# Substitutions in a nanobody directed at a Paenibacillaceae SLT domain protein

The target was a transglycosylase SLT domain-containing protein from Paenibacillaceae, and the sequence used may represent a single domain.

Target sequence: MPEGLVASIIKAESNYNPNAKSGAGAMGMMQLMPGTAAGLGVKNPYDPAQNINGGTKYISQMYQKYGDYQLALAAYNWGPGNVDKAIKKYGKNWAAISAHAPKETQNYVTKVMKNWG

The binder was a nanobody of 124 residues, numbered sequentially rather than by an antibody scheme.

Starting sequence: QVQLQESGGGLVQAGESLRLSCAASGGTSNIFFMGWFRQAPGKEREFVASIEVRGGDTYAMDFVKGRFTISRDNSKNTLYLQMNSLKPEDTAVYYCAALVAIEYDETFSFVMYWGQGTQVTVSS

Predicted structure:
Amino acid sequence: MPEGLVASIIKAESNYNPNAKSGAGAMGMMQLMPGTAAGLGVKNPYDPAQNINGGTKYISQMYQKYGDYQLALAAYNWGPGNVDKAIKKYGKNWAAISAHAPKETQNYVTKVMKNWG
Amino acid sequence: QVQLQESGGGLVQAGESLRLSCAASGGTSNIFFMGWFRQAPGKEREFVASIEVRGGDTYAMDFVKGRFTISRDNSKNTLYLQMNSLKPEDTAVYYCAALVAIEYDETFSFVMYWGQGTQVTVSS
Repeated sequence: MPEGLVASIIKAESNYNPNAKSGAGAMGMMQLMPGTAAGLGVKNPYDPAQNINGGTKYISQMYQKYGDYQLALAAYNWGPGNVDKAIKKYGKNWAAISAHAPKETQNYVTKVMKNWG
Repeated sequence: QVQLQESGGGLVQAGESLRLSCAASGGTSNIFFMGWFRQAPGKEREFVASIEVRGGDTYAMDFVKGRFTISRDNSKNTLYLQMNSLKPEDTAVYYCAALVAIEYDETFSFVMYWGQGTQVTVSS
């Protein structure tokens, strides 16, 4: 997983704040939800190394599943279940599904890809 | 493998300033983030501010925002914390930290390295 992509995700998710917590309960630099953190073996999501190692593993799993960075980012933000449903209905590429994703997810993918360069 | 050495701590009066320095050596080209943490007696270590090394983006916690500025001299691999308008509540041991990307075969892992700490004491 490219370091530049990881840095862009961290910027979009938390602006490098290791103590970030969303209203929905996402935690730390890569904004891991409690269930996701638990599944990744992240014991302290507010520890920068643990959170970033977990988040990097998670985006890597999404990339391995979809073979595309934009789809992997959409799955990271929106959930792989939702991306799977969208792919089945509209096709396996971001251009086909993007308009059907939440606006937050559309903005997230655009921001991360832009900052990655 | 990365080694961090803090300096610049000391005893000051409330309202005064200090500048902390952290010299990084060893495998410094793989440093992803650097930051300052602090630990007051009887309390847990708390995050103060960070800088993303490549892009230079910074973050500081609200309790120091506007008073502390993190910066880095890339040519010297030195991290700074400019601490203005110091309060007795800022009294703590200040730790420099570096988050390093360690490459294994086809993967990366991130490891945090810590300095030994420098004491800052702010008297009223």

The site on the target combined helical residues, from E3 to K11 and from P48 to T56, with loop residues including M1, Y16, N17 and M29. All structures and binding outcomes described here came from computation, and none was measured. Each mutant was built from, and compared with, the best design so far, termed the incumbent.

## E52L

Once E52L was introduced into CDR2, the binder was predicted to hold the target more loosely. The glutamate had rested against target Y16. Leucine kept that contact and reached target A7, but binder S50 lost its hydrogen bond to the Y16 backbone. Added hydrophobic contact was apparently insufficient here, and the starting design remained the incumbent.

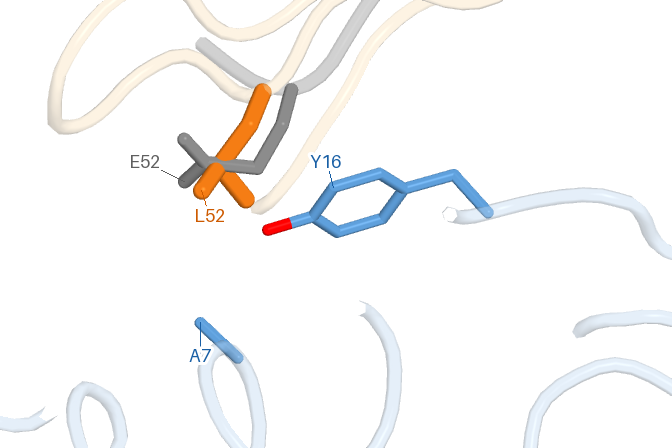
E52L beside target A7 and Y16, with the old side chain in gray, the new one in orange and target residues in blue. Here and below, any dashes link polar atoms that lie close in one sampled model; the description keeps to bonds found in a majority of the models.

## F108L

In this binder, F108L in CDR3 boosted predicted binding. Phenylalanine had only grazed target M1 and E3, whereas leucine settled against E3 and T56, and binder F110 also gained contact with T56. The smaller, more flexible side chain may have fitted this helical surface better than a rigid ring. The mutant became the incumbent.

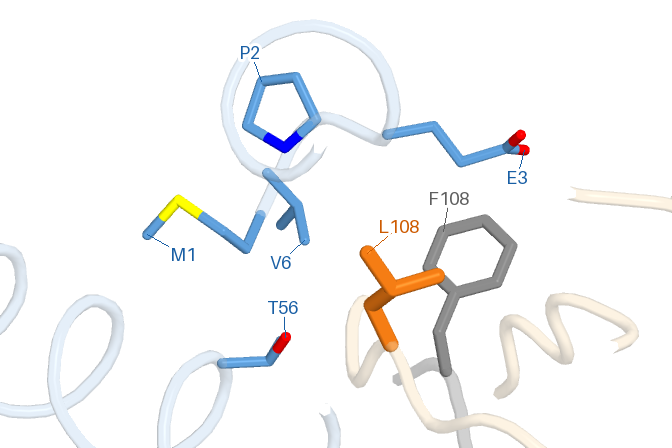
F108L with target M1, P2, E3, V6 and T56.

## S109Y

Relative to the incumbent, S109Y in CDR3 was expected to bind about the same. Serine and tyrosine both merely brushed target N53, so the larger side chain seemed to find nothing further to engage. Serine was retained.

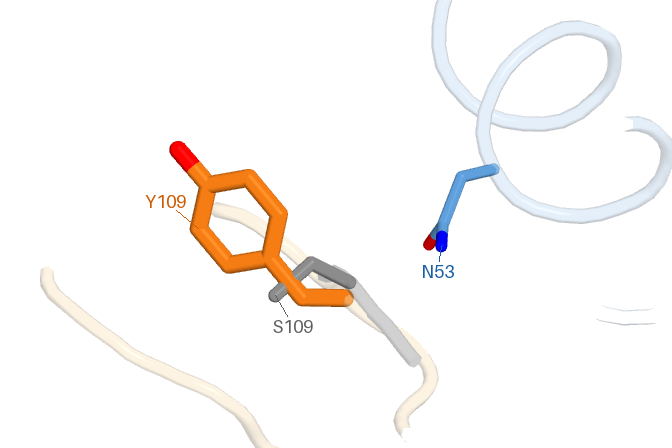
S109Y beside target N53.

## F110P

The predicted affinity conferred by F110P in CDR3 trailed far behind that of the incumbent. Phenylalanine had contacted target V6, I52, N53 and T56, with a backbone hydrogen bond to N53. Proline, which lacks both the aromatic ring and a backbone NH, touched A49, I52 and N53 but lost V6, T56 and that bond. Binder F32 also exchanged target E3, V6 and A7 for I52. New contacts from binder E106 and L108 did not appear to compensate, and the substitution was rejected.

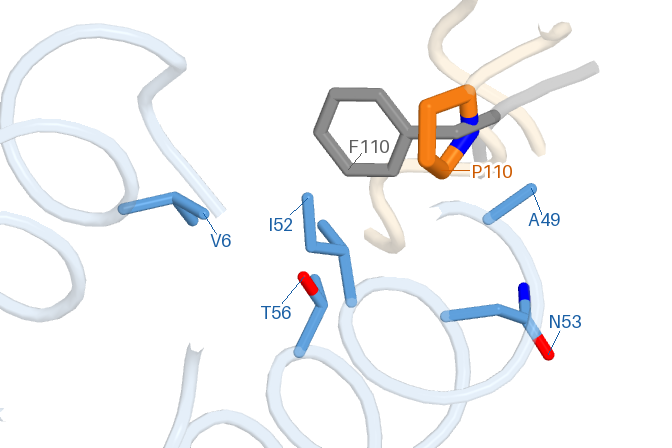
F110P among target V6, A49, I52, N53 and T56.

## E106D

The computed consequence of E106D in CDR3 was essentially preserved binding. Both acidic residues made only marginal contact with target M1, so side-chain length probably mattered little at this peripheral position. The incumbent stood.

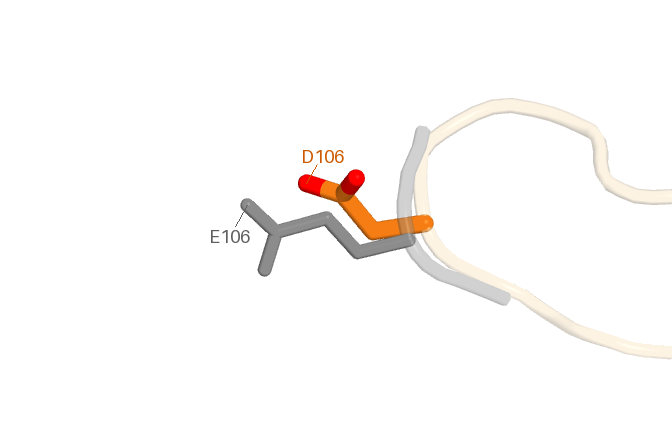
E106D, with no target residue near enough to be drawn.

## L108V

With L108V in place, the modelled binder gripped the target more loosely. Leucine had lain against target E3 and T56, but valine only skimmed M1 and T56. Binder E103 also came near the like charge of target E3, and binder M61 lost contact with target N19. Valine was probably too short where phenylalanine had been too bulky, and leucine was kept.

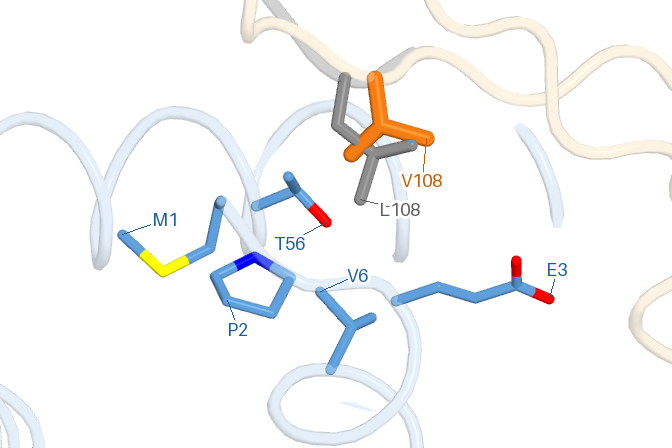
L108V with target M1, P2, E3, V6 and T56.

## F110N

F110N sharply reduced predicted binding. No reliable bound arrangement emerged, so the new contacts could not be assessed. Together with the proline result, this suggested that the interface depended on a large nonpolar side chain against target V6 and I52, which a small polar amide could not supply. Phenylalanine stayed.

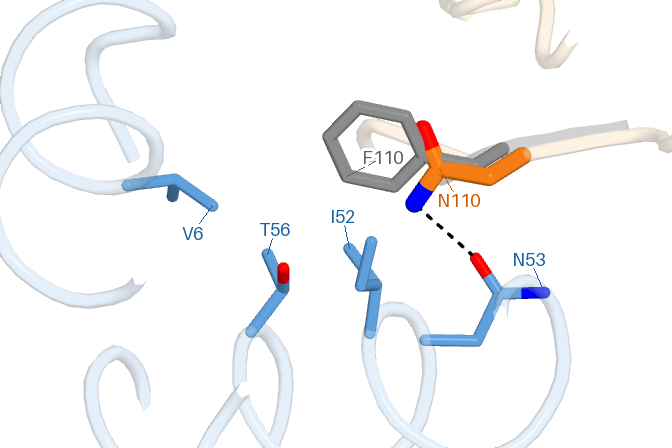
F110N with target V6, I52, N53 and T56.

## E52Y

Compared with the incumbent, E52Y was predicted to bind better. Glutamate had contacted target Y16, while tyrosine lay against target A7. Binder D57 gained a hydrogen bond to Y16 and gave up its packing against target K11. Since leucine had also reached A7 without benefit, the advantage may have come from the broad, flat ring or from the adjustment of D57. E52Y was carried forward.

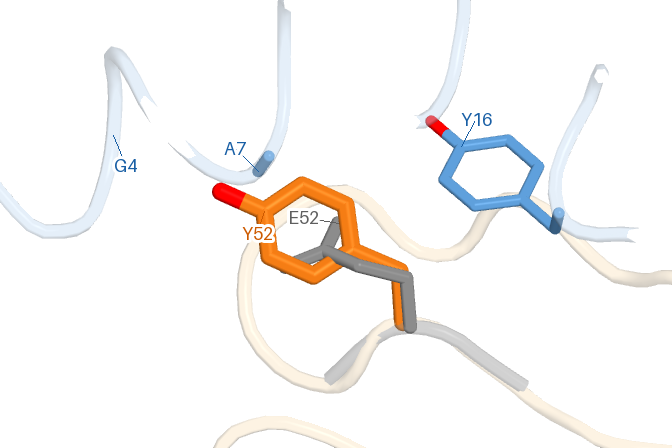
E52Y near target G4, A7 and Y16.

## Y52K and Y59N

The affinity computed for Y52K with Y59N, both in CDR2, fell far below the incumbent's. Lysine contacted target Y16 instead of A7. Asparagine lost the tyrosine's packing against target Y16 and N17 and its hydrogen bond to N17. Binder F33 also parted from target I10, and binder D57 shifted from Y16 towards K11. Removing both rings plausibly stripped support from this side of the interface, although their shares could not be separated. Neither substitution was kept.

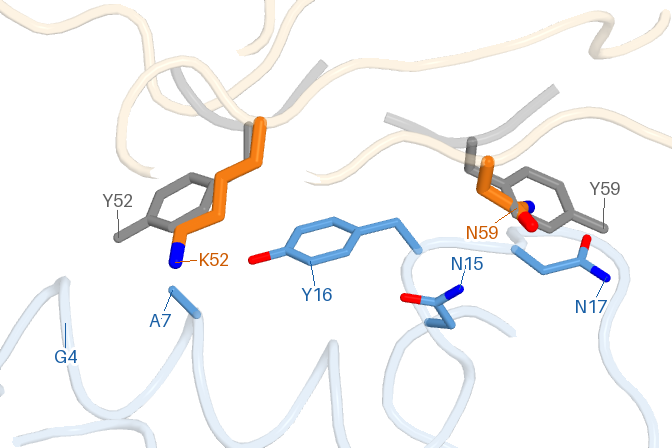
Y52K and Y59N with target G4, A7, N15, Y16 and N17.

## Y52E and S109I

Combining Y52E with S109I led to weakened binding in the prediction. The restored glutamate traded target A7 for Y16, binder F33 lost target I10 and Y16, and binder D57 lost its hydrogen bond to Y16. Isoleucine, like serine, scarcely met target N53. The reversion was the likelier cause, given the earlier direct comparison of glutamate and tyrosine. The incumbent was unchanged.

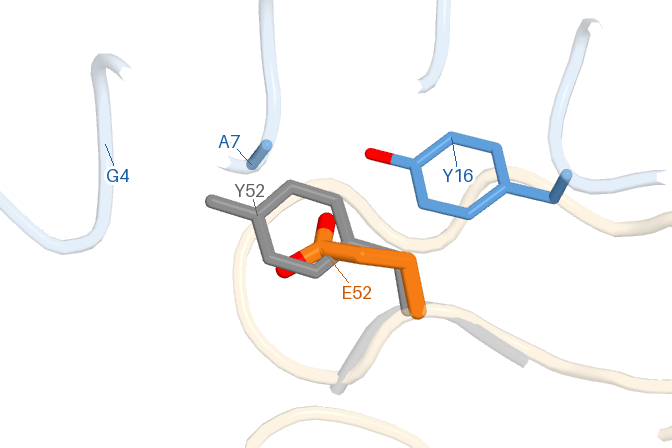
Y52E near target G4, A7 and Y16.

## D57S and L108V

Once D57S in CDR2 was paired with L108V, the binder was expected to attach more loosely. Serine still touched target Y16 but lacked the aspartate's hydrogen bond to it and its salt bridge to target K11. Valine kept target M1 while losing E3 and T56. Because L108V had been unfavorable alone, the cost of removing the charge remained uncertain. Both substitutions were discarded.

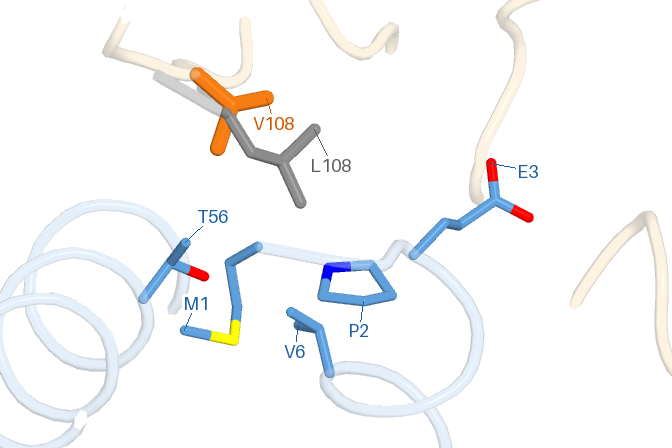
L108V with target M1, P2, E3, V6 and T56.

## F32L and S109H

Together, F32L in CDR1 and S109H reduced predicted binding. Phenylalanine had spanned target E3, V6, A7 and I10, whereas leucine reached only E3. Histidine remained at the fringe of target N53, and binder S50 formed a hydrogen bond to the target Y16 backbone. Lost coverage of the helix was the more plausible explanation, though F32L was never tested alone. The pair was not adopted.

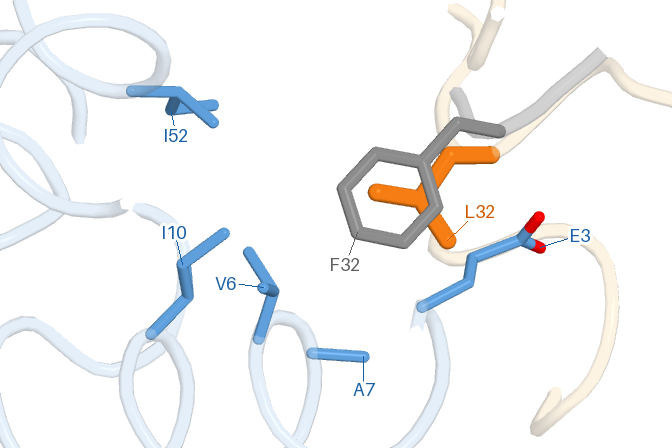
F32L with target E3, V6, A7, I10 and I52.

## Y59K and L99N

Relative to the incumbent, the mutant carrying Y59K and L99N was predicted to bind far worse. Lysine stayed against target Y16 and N17 but lost the hydrogen bond to N17, and binder D57 lost its bond to Y16. In CDR3, leucine had rested on target A49, while asparagine only approached A49 and I52. A polar amide would suit those nonpolar residues poorly, but either substitution could have driven the decline. Both were set aside.

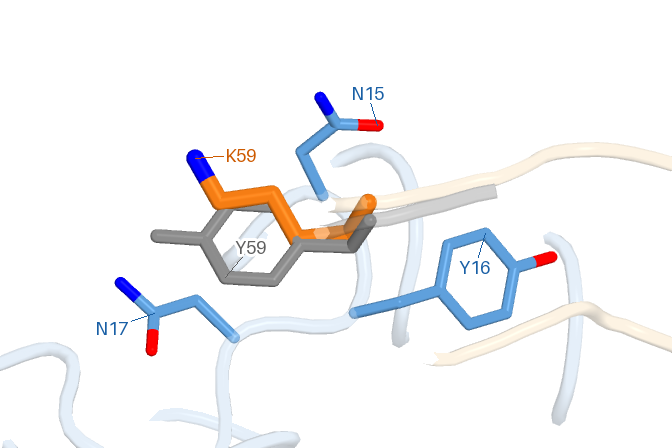
Y59K beside target N15, Y16 and N17.

## F33I and I102L

The modelled affinity conferred by F33I in CDR1 with I102L in CDR3 exceeded that of the incumbent. At position 33, isoleucine kept target Y16 and M29 but relinquished I10. Neither residue at position 102 touched the target consistently. Binder L99 gained target I52, binder S50 bonded to the target Y16 backbone, and binder D57 exchanged its hydrogen bond to Y16 for packing against target K11. The interface may have settled more closely, but neither substitution could be credited individually. This mutant became the incumbent.

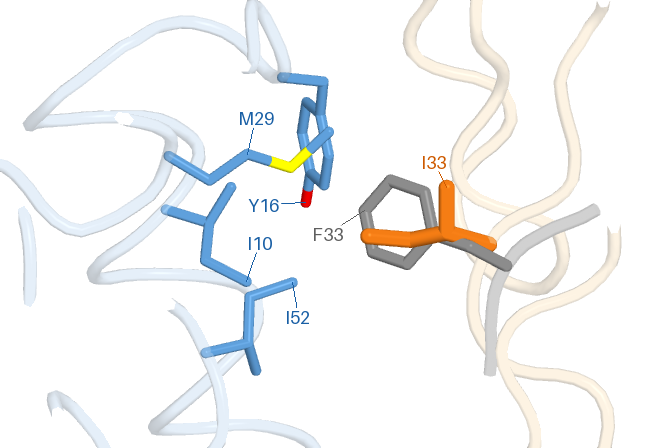
F33I with target I10, Y16, M29 and I52.

## R54K

R54K in CDR2 left predicted binding roughly unchanged. Lysine maintained the salt bridge that arginine had made with target E3, suggesting that either positive side chain could serve. Arginine was retained.

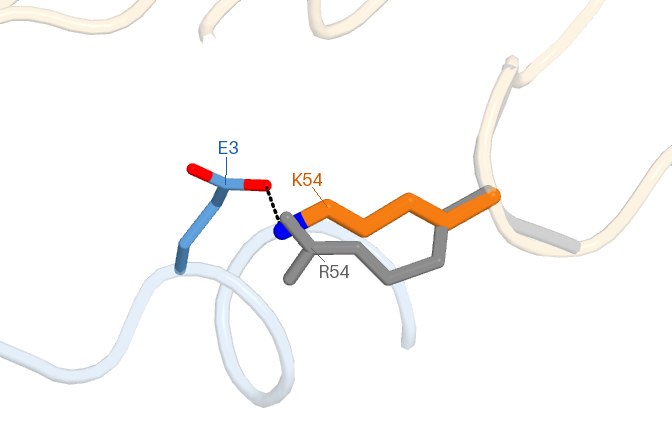
R54K beside target E3.

## Y52I

With Y52I introduced, the binder was computed to bind more loosely. In the incumbent, tyrosine contacted both target A7 and Y16, but isoleucine reached only Y16. Binder I33 also lost target Y16, and binder D57 lost its packing against target K11. As with leucine, an aliphatic side chain seemed a poor substitute for a ring, and tyrosine stayed.

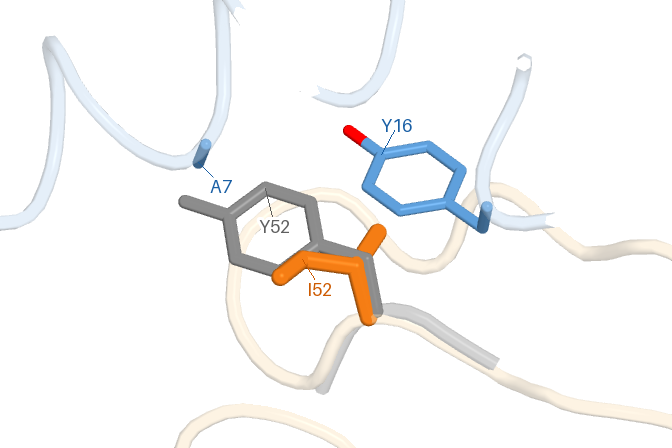
Y52I with target A7 and Y16.

## Y52W

In this binder, Y52W did not appreciably alter predicted binding. Tryptophan preserved the contacts with target A7 and Y16, which pointed to aromatic surface, rather than the tyrosine hydroxyl, as the useful feature. The incumbent was retained.

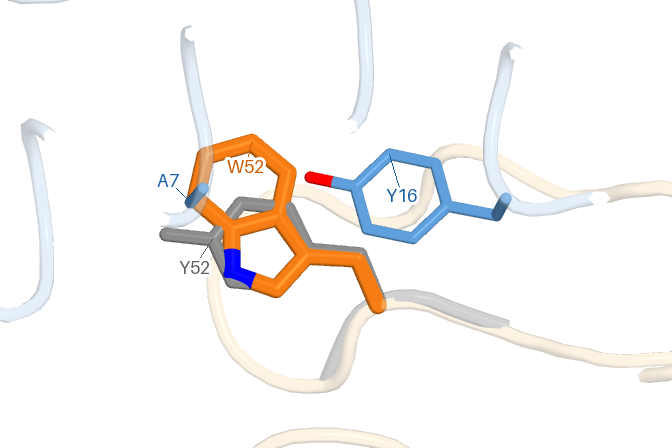
Y52W with target A7 and Y16.

## The design carrying F33I, E52Y, I102L and F108L

The best design overall combined F33I, E52Y, I102L and F108L. It was predicted to bind far better than the starting nanobody, and its interface was modelled with confidence.

Final sequence: QVQLQESGGGLVQAGESLRLSCAASGGTSNIFIMGWFRQAPGKEREFVASIYVRGGDTYAMDFVKGRFTISRDNSKNTLYLQMNSLKPEDTAVYYCAALVALEYDETLSFVMYWGQGTQVTVSS

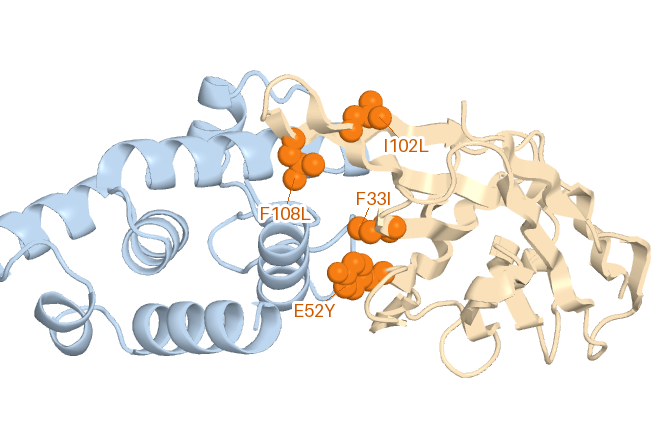
The final complex, with the target in pale blue, the binder in pale orange and side chains that differ from the start as orange spheres.

Taken together, the predictions favored nonpolar coverage of the target's helices. The clearest need was for binder F110 against target V6, I52, N53 and T56, supported by leucine at binder position 108 against target E3 and T56. Binder position 52 favored tyrosine or tryptophan across target A7 and Y16, and position 54 accepted arginine or lysine opposite target E3.

Paired substitutions gave less certain support for keeping binder F32 over target V6, A7 and I10, binder Y59 beside target Y16 and N17, and binder L99 against target A49. Binder D57 opposite target K11 and the I33 and L102 pair were also retained without separate tests. Binder positions 106 and 109 offered little gain. The predictions argued against proline or asparagine at binder position 110, valine or phenylalanine at 108, and glutamate or branched aliphatic side chains at 52.